The target was a carrier domain-containing protein from Streptomyces filamentosus.

Target sequence: MTPSPRSATAAPTQEEATALVAGLLARLLELSPQDVDPGIPVSAYGIDSATSTLLAHEIEDACGIAVDLELLLGGPTVAEIAAEVTAGSRPARP

Starting antibody Fv, with VH and VL each numbered sequentially: VH: EVQLLESGGGLVQPGGSLRLSCAASGFTLSDYKMSWVRQAPGKGLELVSDIEDIGGFVATYYSDSVKDRFTISRDDSKNTLYLQMNSLRAEDTAVYYCTVEKLFTLAYWGQGTLVTVSS VL: DIQLTQSPSSLSASVGDRVTITCRASQSLDHQGLIKLHWYQQKPGKAPKLLIYRVSNLESGVPSRFSGSGSGTDFTLTISSLQPEDFATYYCQHSPGGGSTFGGGTKVEIK

Computed backbone of the complex, before any changes:
Amino acid sequence: MTPSPRSATAAPTQEEATALVAGLLARLLELSPQDVDPGIPVSAYGIDSATSTLLAHEIEDACGIAVDLELLLGGPTVAEIAAEVTAGSRPARP
Amino acid sequence: EVQLLESGGGLVQPGGSLRLSCAASGFTLSDYKMSWVRQAPGKGLELVSDIEDIGGFVATYYSDSVKDRFTISRDDSKNTLYLQMNSLRAEDTAVYYCTVEKLFTLAYWGQGTLVTVSS
Amino acid sequence: DIQLTQSPSSLSASVGDRVTITCRASQSLDHQGLIKLHWYQQKPGKAPKLLIYRVSNLESGVPSRFSGSGSGTDFTLTISSLQPEDFATYYCQHSPGGGSTFGGGTKVEIK
Repeated sequence: MTPSPRSATAAPTQEEATALVAGLLARLLELSPQDVDPGIPVSAYGIDSATSTLLAHEIEDACGIAVDLELLLGGPTVAEIAAEVTAGSRPARP
Repeated sequence: EVQLLESGGGLVQPGGSLRLSCAASGFTLSDYKMSWVRQAPGKGLELVSDIEDIGGFVATYYSDSVKDRFTISRDDSKNTLYLQMNSLRAEDTAVYYCTVEKLFTLAYWGQGTLVTVSS
Repeated sequence: DIQLTQSPSSLSASVGDRVTITCRASQSLDHQGLIKLHWYQQKPGKAPKLLIYRVSNLESGVPSRFSGSGSGTDFTLTISSLQPEDFATYYCQHSPGGGSTFGGGTKVEIK
């Protein structure tokens, strides 16, 4: 589902999506973004199903890309979540 | 303590311009989604614009009624949100509120600043 | 676009009355395990104040006489025993990212 376009928003690169997801996770956990390691599972931060649901909604609110809640409940890394965001935004071409 | 203080409202003729300011204290404005919500006299609430920056990913929104006439911006060094309003019309007459989003709600509101567009 | 229709647009009631205000969405608000439907109170000359978030969660400092319920397209705000300080206009809001929609408001007046 594609939400209404937001002004000045472009499809994120993997690096941009990683920074976005890390920033949102840090906000939800009241951490500094520097305290989020994109390479470790989000479950290591003590995230539960309620927080995972909020994170999915925050990602969609920010970039318009729905992330599968089942993925988040599986304890992926921030980098793996960012890959899903990037995959959902890829243009249809080679 | 979170505080939001709007300023810059006043009387302006149609076609004129105003810039509204919202000074924030008690939190870092750039860490949150910030919004302008207006209320015409005797009428309901309308979202005008919002802005958010997360790790360099910037998103803005404008309602159709103000798109291309209004510009939301912020100055992080002053912890201040702005709304530049150009080509003002009578229907832009309203109290303008600055708000902070928290967990998908408009959790904190300023006291508002009145904009009157009249010839 | 999702529209929110509040009813009634205004009502008069006595102190102690149970008051129910409805908000109907043009389509279901259920999305990925959340319903982002909220209620605000606004007294004359003041900014709105958040009362209830995500359907039924009472904001801190809000009296327990306020409650919210609903799902799908139909939502209610209930004041179990109306008090003199509850004179206000009440708004529902849906906050789907990238925009927000408010209901038209319900003005509560005490007889």

All structures and outcomes here come from computation, and none from measurement.

The first design combined VH Phe104 to Arg, VL Lys36 to Thr and VL Arg54 to Trp. Its predicted binding fell far below that of the starting antibody. VH Phe104 had rested against target Leu54, His57, Glu58 and Asp61, while VL Lys36 had hydrogen-bonded to target His57 and formed a salt bridge with Asp61. VL Arg54 had been peripheral. The variant could not be placed reliably, but losing both the ring and the salt bridge on one helical patch was a plausible cause.

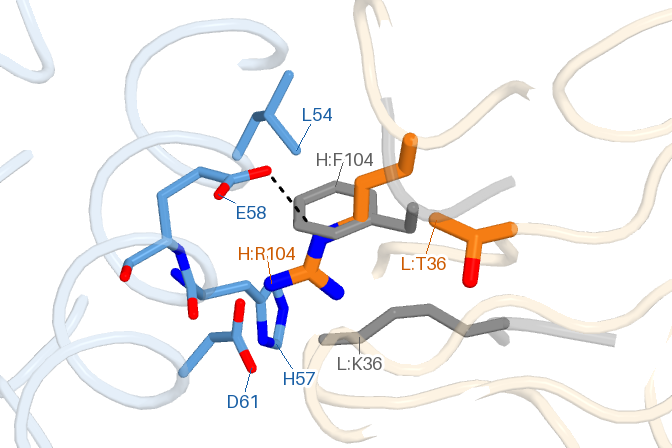
VH Phe104 to Arg and VL Lys36 to Thr near target Leu54, His57, Glu58 and Asp61, with old side chains gray, new ones orange and target residues blue. In every panel, a dashed line is a polar contact in that particular model; a bond that most other predictions lack is treated as absent in the text.

Next, VH Asp31 to Asn and VH Phe57 to Trp increased the predicted affinity. VH position 31 kept its backbone hydrogen bond to target Arg27. VH Trp57 preserved the nonpolar contacts with target Pro12, Leu20 and Cys63 and added a hydrogen bond to the Ala62 backbone. Tryptophan has a ring NH that phenylalanine lacks, which may explain the gain, although the mutations came together. Both were carried forward.

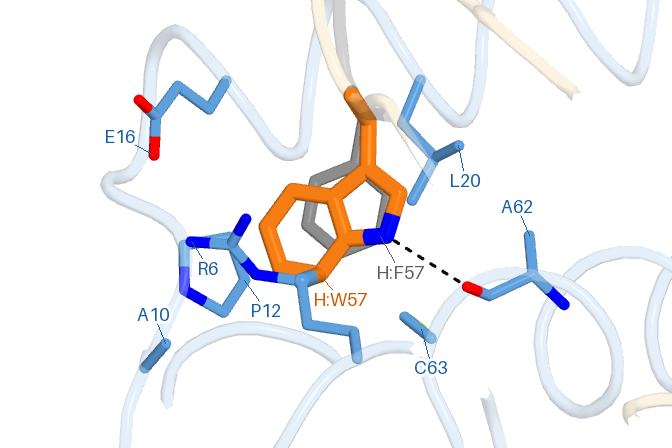
VH Phe57 to Trp among target Pro12, Leu20, Ala62 and Cys63.

With VL Leu34 to Ile and VL Gly98 to Ser, the prediction was impaired binding. VL Ile34 touched target Leu54 and His57 where leucine had touched Thr53 and His57, and VL Ser98 only brushed the target's N-terminal region. VH Phe104 lost target His57 and Asp61, suggesting that a change in side-chain shape had unsettled its neighbors.

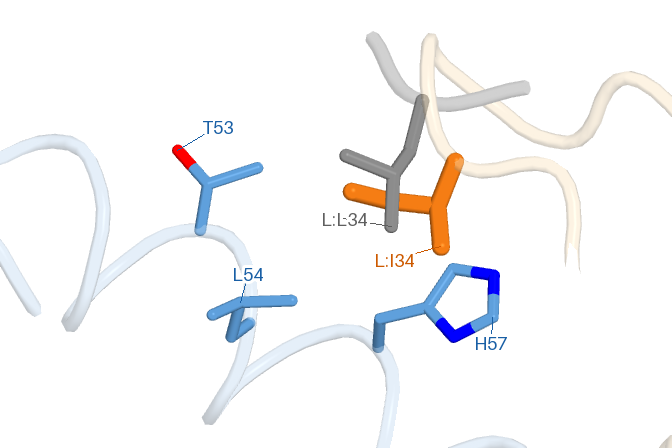
VL Leu34 to Ile beside target Thr53, Leu54 and His57.

Pairing VH Trp57 to Phe with VL Leu34 to Ile greatly weakened the modelled interaction. VH Phe57 kept target Pro12 and Leu20 but gave up Cys63 and the hydrogen bond to Ala62. VL Ile34 reached target Thr53, Leu54 and His57, yet VH Phe104 again lost His57 and Asp61. That repeated loss suggested that isoleucine, branched close to the backbone, fitted this patch poorly.

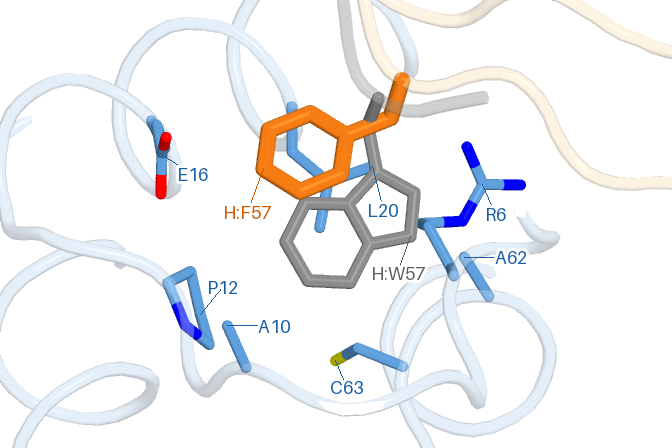
VH Trp57 to Phe near target Pro12, Leu20, Ala62 and Cys63.

For predicted binding, the combination of VL Gln32 to Lys and VL Gly97 to His was detrimental. VL His97 gained hydrogen bonds to target Glu58 and Asp61 and lay against Ala62. However, VL Lys32 lost the backbone hydrogen bond and close fit that glutamine had with target His57. The new contacts apparently did not make up for the old.

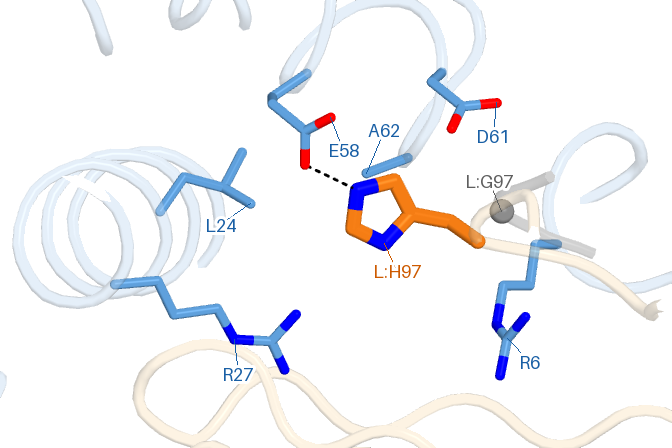
VL Gly97 to His near target Glu58, Asp61 and Ala62, with the old binder laid onto the new pose.

The design with VH Asn31 to Glu and VH Phe104 to Lys was predicted to underperform the best design so far by a wide margin. VH Glu31 retained the backbone bond to target Arg27. VH Lys104 kept only target Leu54 from the ring's contacts, and VL Lys36 lost its hydrogen bond to target His57. Despite the acidic residues nearby, a flexible cation seemed a poor substitute for a broad aromatic face.

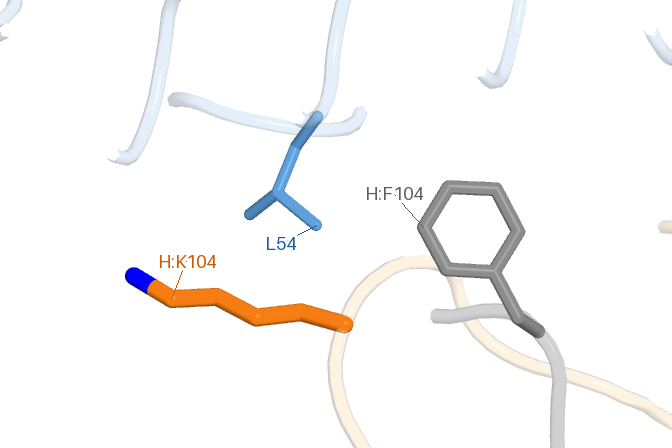
VH Phe104 to Lys beside target Leu54, with the old binder laid onto the new pose.

Together, VH Gly55 to Lys, VH Phe104 to Arg and VL Leu34 to Thr sharply decreased the computed affinity. No dependable pose emerged. VH Gly55 had only grazed target Ala19, whereas the other two residues had both contacted target His57. Every design with a cation at VH position 104 had now fared badly, though always alongside other mutations.

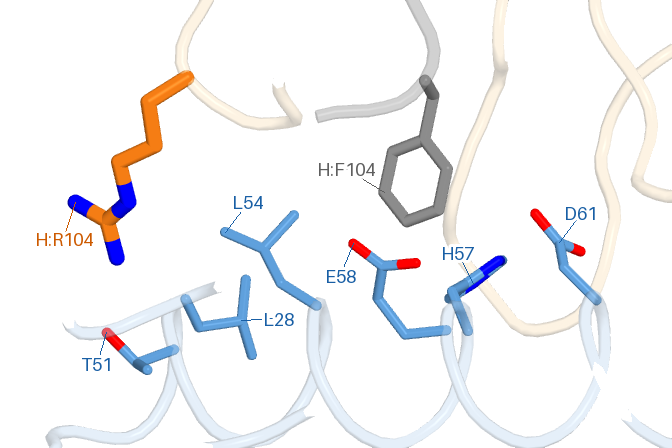
VH Phe104 to Arg near target Leu54, His57, Glu58 and Asp61, with the variant laid onto the earlier design's pose.

When VH Tyr32 to Glu and VL Pro96 to Arg were introduced, the predicted result was an improvement. VH position 32 stayed at the fringe of target Arg27. VL Arg96 met target Pro3, where proline had had no steady partner, and VL Gly97 gained a backbone hydrogen bond to target Asp61. Replacing proline may have let CDR-L3 settle differently, but neither mutation was tested alone. Both were kept.

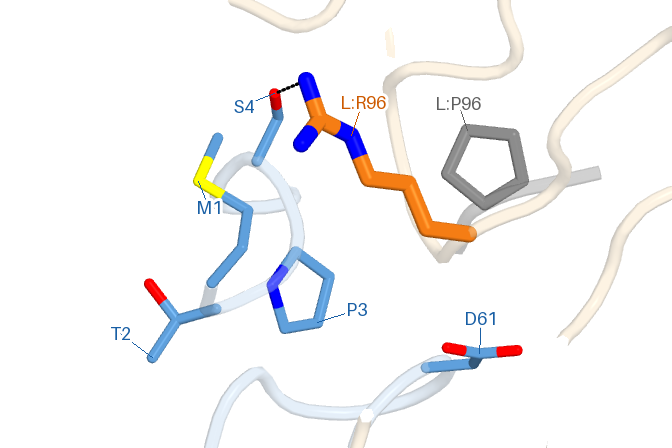
VL Pro96 to Arg near target Met1, Pro3, Ser4 and Asp61.

The set of VH Glu52 to Asp, VL His31 to Tyr and VL Gly98 to Asp weakened the predicted interaction. VH Asp52 kept the salt bridge to target Arg27, and VL Tyr31 kept a hydrogen bond to target Glu60 but lost the backbone bond to His57. VL Asp98 gave up glycine's bond to target Ser4 and brought a negative charge near Asp61. That repulsion may have driven the accompanying shift in pose.

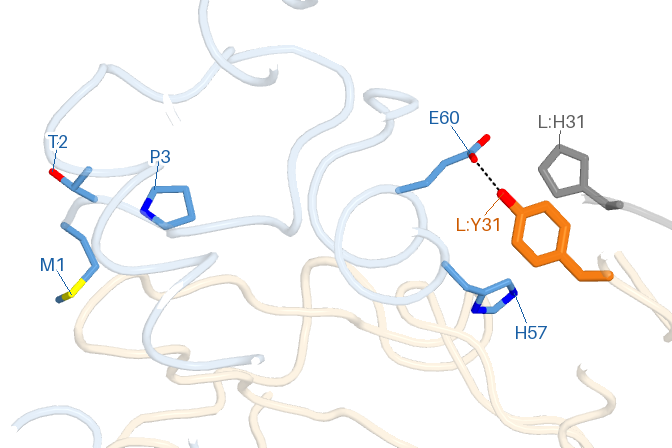
VL His31 to Tyr near target His57 and Glu60.

For modelled binding, VH Glu52 to Asp and VL His31 to Tyr, this time with VH Glu101 to Lys, were beneficial. The shorter VH Asp52 held target Arg27 without crowding Glu58. VH Lys101 found no lasting partner, but the mutation removed an acid from near target Asp61. VL Tyr31 kept histidine's contacts with target His57 and Glu60 and also reached Pro94. Comparison with the preceding design suggested that negative charge near target Asp61 was costly. All three mutations were carried forward.

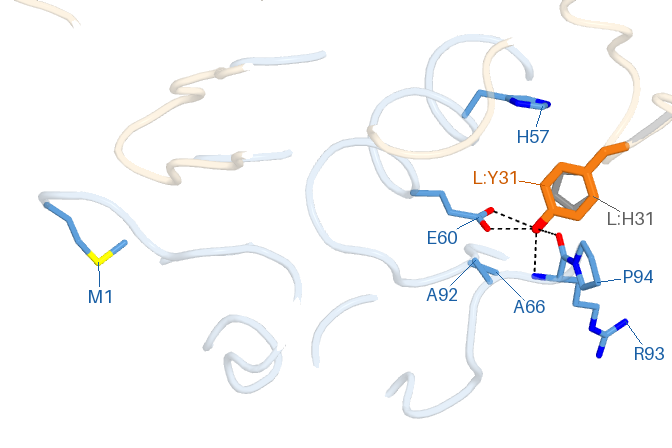
VL His31 to Tyr among target His57, Glu60 and Pro94.

The design with VH Asn31 to Asp, VL Arg96 to Pro and VL Gly97 to Ser roughly matched the best design so far in predicted binding, and was not adopted. The backbone bond from VH position 31 to target Arg27 survived, and VL Arg96 had by now been only marginally in contact. VL Ser97 leaned on target Glu60 while VL Gly98 took over the backbone bond to target Asp61, perhaps offsetting losses such as the VL Lys36 salt bridge.

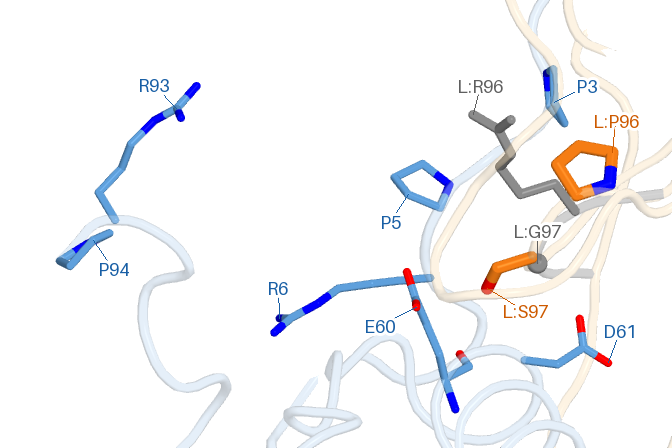
VL Arg96 to Pro and VL Gly97 to Ser near target Glu60 and Asp61.

Reverting VH Glu32 to Tyr, VL Tyr31 to His and VL Arg96 to Pro decreased the expected affinity. VH position 32 and VL position 96 remained peripheral. VL His31 kept its hydrogen bonds but no longer reached target Pro94, and VH Trp57 and VH Ala59 lost their close fit against target Ala62. The smaller ring at VL position 31 was the likeliest cause, though it was not isolated.

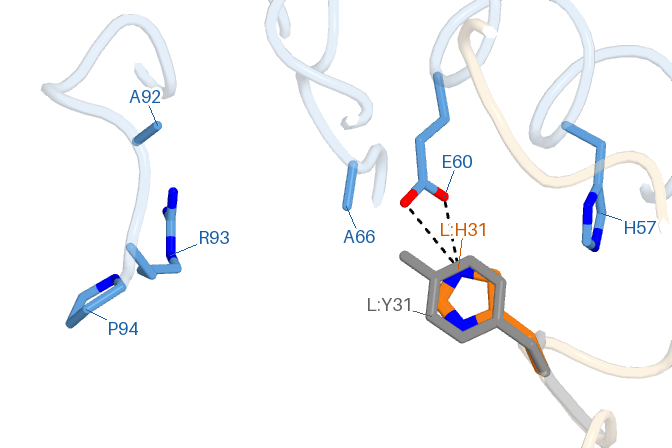
VL Tyr31 to His near target His57, Glu60 and Pro94.

With VH Glu32 to Tyr and VH Lys33 to Arg, the prediction was essentially no change. VH Tyr32, like glutamate, scarcely met target Arg27. VH Arg33 reached target Arg6, which lysine had not, but the added contact joined like charges and the effects may have cancelled. Neither mutation was kept.

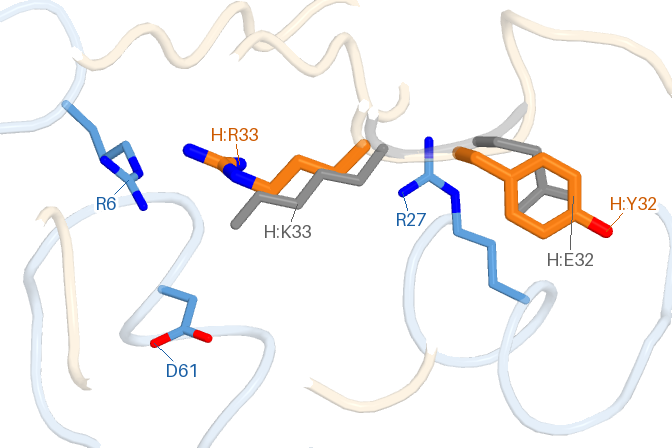
VH Lys33 to Arg and VH Glu32 to Tyr near target Arg6, Arg27 and Asp61.

Combining VH Lys33 to Arg with VH Asp53 to Val left the modelled interaction about as strong as before. This time VH Arg33 hydrogen-bonded to the backbone of target Asp61, while VH position 53 stayed at the edge of target Arg27. Arginine's different partners in these two designs suggested that it had no well-defined site. The pair was set aside.

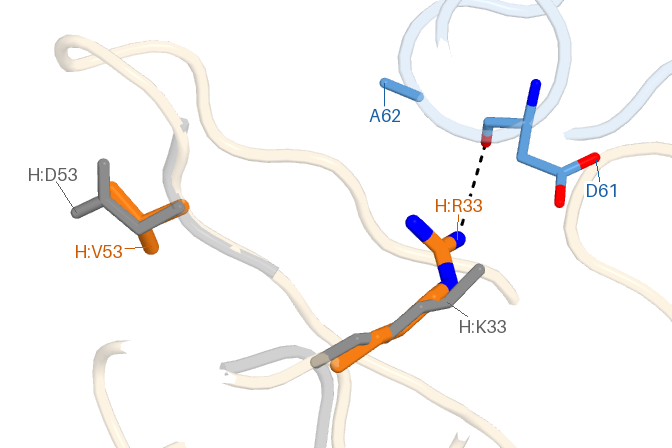
VH Lys33 to Arg and VH Asp53 to Val near target Asp61 and Ala62.

As far as predicted binding went, VH Gly55 to Val with VL Arg54 to Gln was neutral. VH Val55 gained a nonpolar contact with target Pro33, and VL Gln54 lost arginine's faint contact with target Leu54. Both positions lay at the rim, which probably explained the tolerance. The best design so far stood.

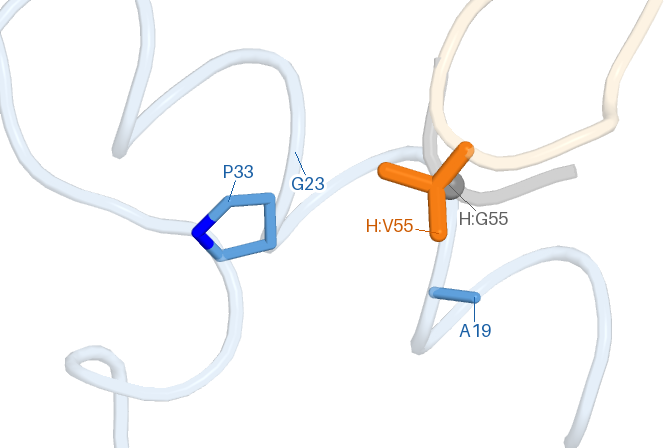
VH Gly55 to Val near target Ala19, Gly23 and Pro33.

The design with VL Gln32 to Ile, VL Leu34 to Asn and VL Gly97 to Gln was predicted to bind far less well than the best design so far. VL Ile32 lost the hydrogen bonds to target His57 and Glu60, and polar VL Asn34 traded target Thr53 for Leu54. VL Gln97 added contact with target Asp61 and Ala62, but the pose shifted and VH Trp57 lost its bond to target Ala62. Disturbing CDR-L1 seemed to affect both chains.

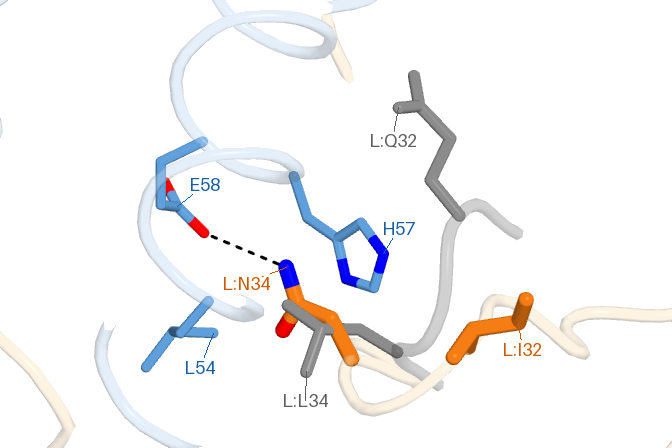
VL Gln32 to Ile and VL Leu34 to Asn near target Leu54, His57 and Glu58, with the old binder laid onto the new pose.

The best design overall carried VH Asp31 to Asn, Tyr32 to Glu, Glu52 to Asp, Phe57 to Trp and Glu101 to Lys, together with VL His31 to Tyr and Pro96 to Arg. Its predicted binding was far better than at the start, with moderate confidence in the modelled interface.

Final sequence: VH: EVQLLESGGGLVQPGGSLRLSCAASGFTLSNEKMSWVRQAPGKGLELVSDIDDIGGWVATYYSDSVKDRFTISRDDSKNTLYLQMNSLRAEDTAVYYCTVKKLFTLAYWGQGTLVTVSS VL: DIQLTQSPSSLSASVGDRVTITCRASQSLDYQGLIKLHWYQQKPGKAPKLLIYRVSNLESGVPSRFSGSGSGTDFTLTISSLQPEDFATYYCQHSRGGGSTFGGGTKVEIK

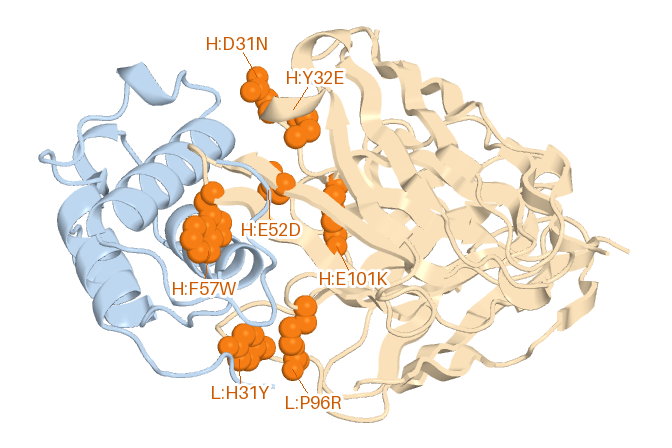
The whole final complex, with the target pale blue, the binder pale orange and side chains that differ from the start as orange spheres.

The predictions favored a binder that covered two neighboring regions of the target. On the helix around target His57, they favored aromatic rings at VH 104 and VL 31, a hydrogen-bonding glutamine at VL 32, leucine at VL 34, and lysine at VL 36 to pair with target Asp61. Around target Leu20, they favored nonpolar bulk from VH Ile54 and VH Trp57, the latter also bonding to the backbone of target Ala62. A short acid at VH 52 complemented target Arg27.

The predictions disfavored designs with a cation at VH 104, a replacement for VL Gln32 or VL Leu34, or an added acid near target Asp61. Peripheral positions such as VH 32, 33 and 53 appeared tolerant. Since mutations always came in groups, these preferences remain inferences, but extra contacts at the rim did not rescue designs that had loosened their hold on target His57.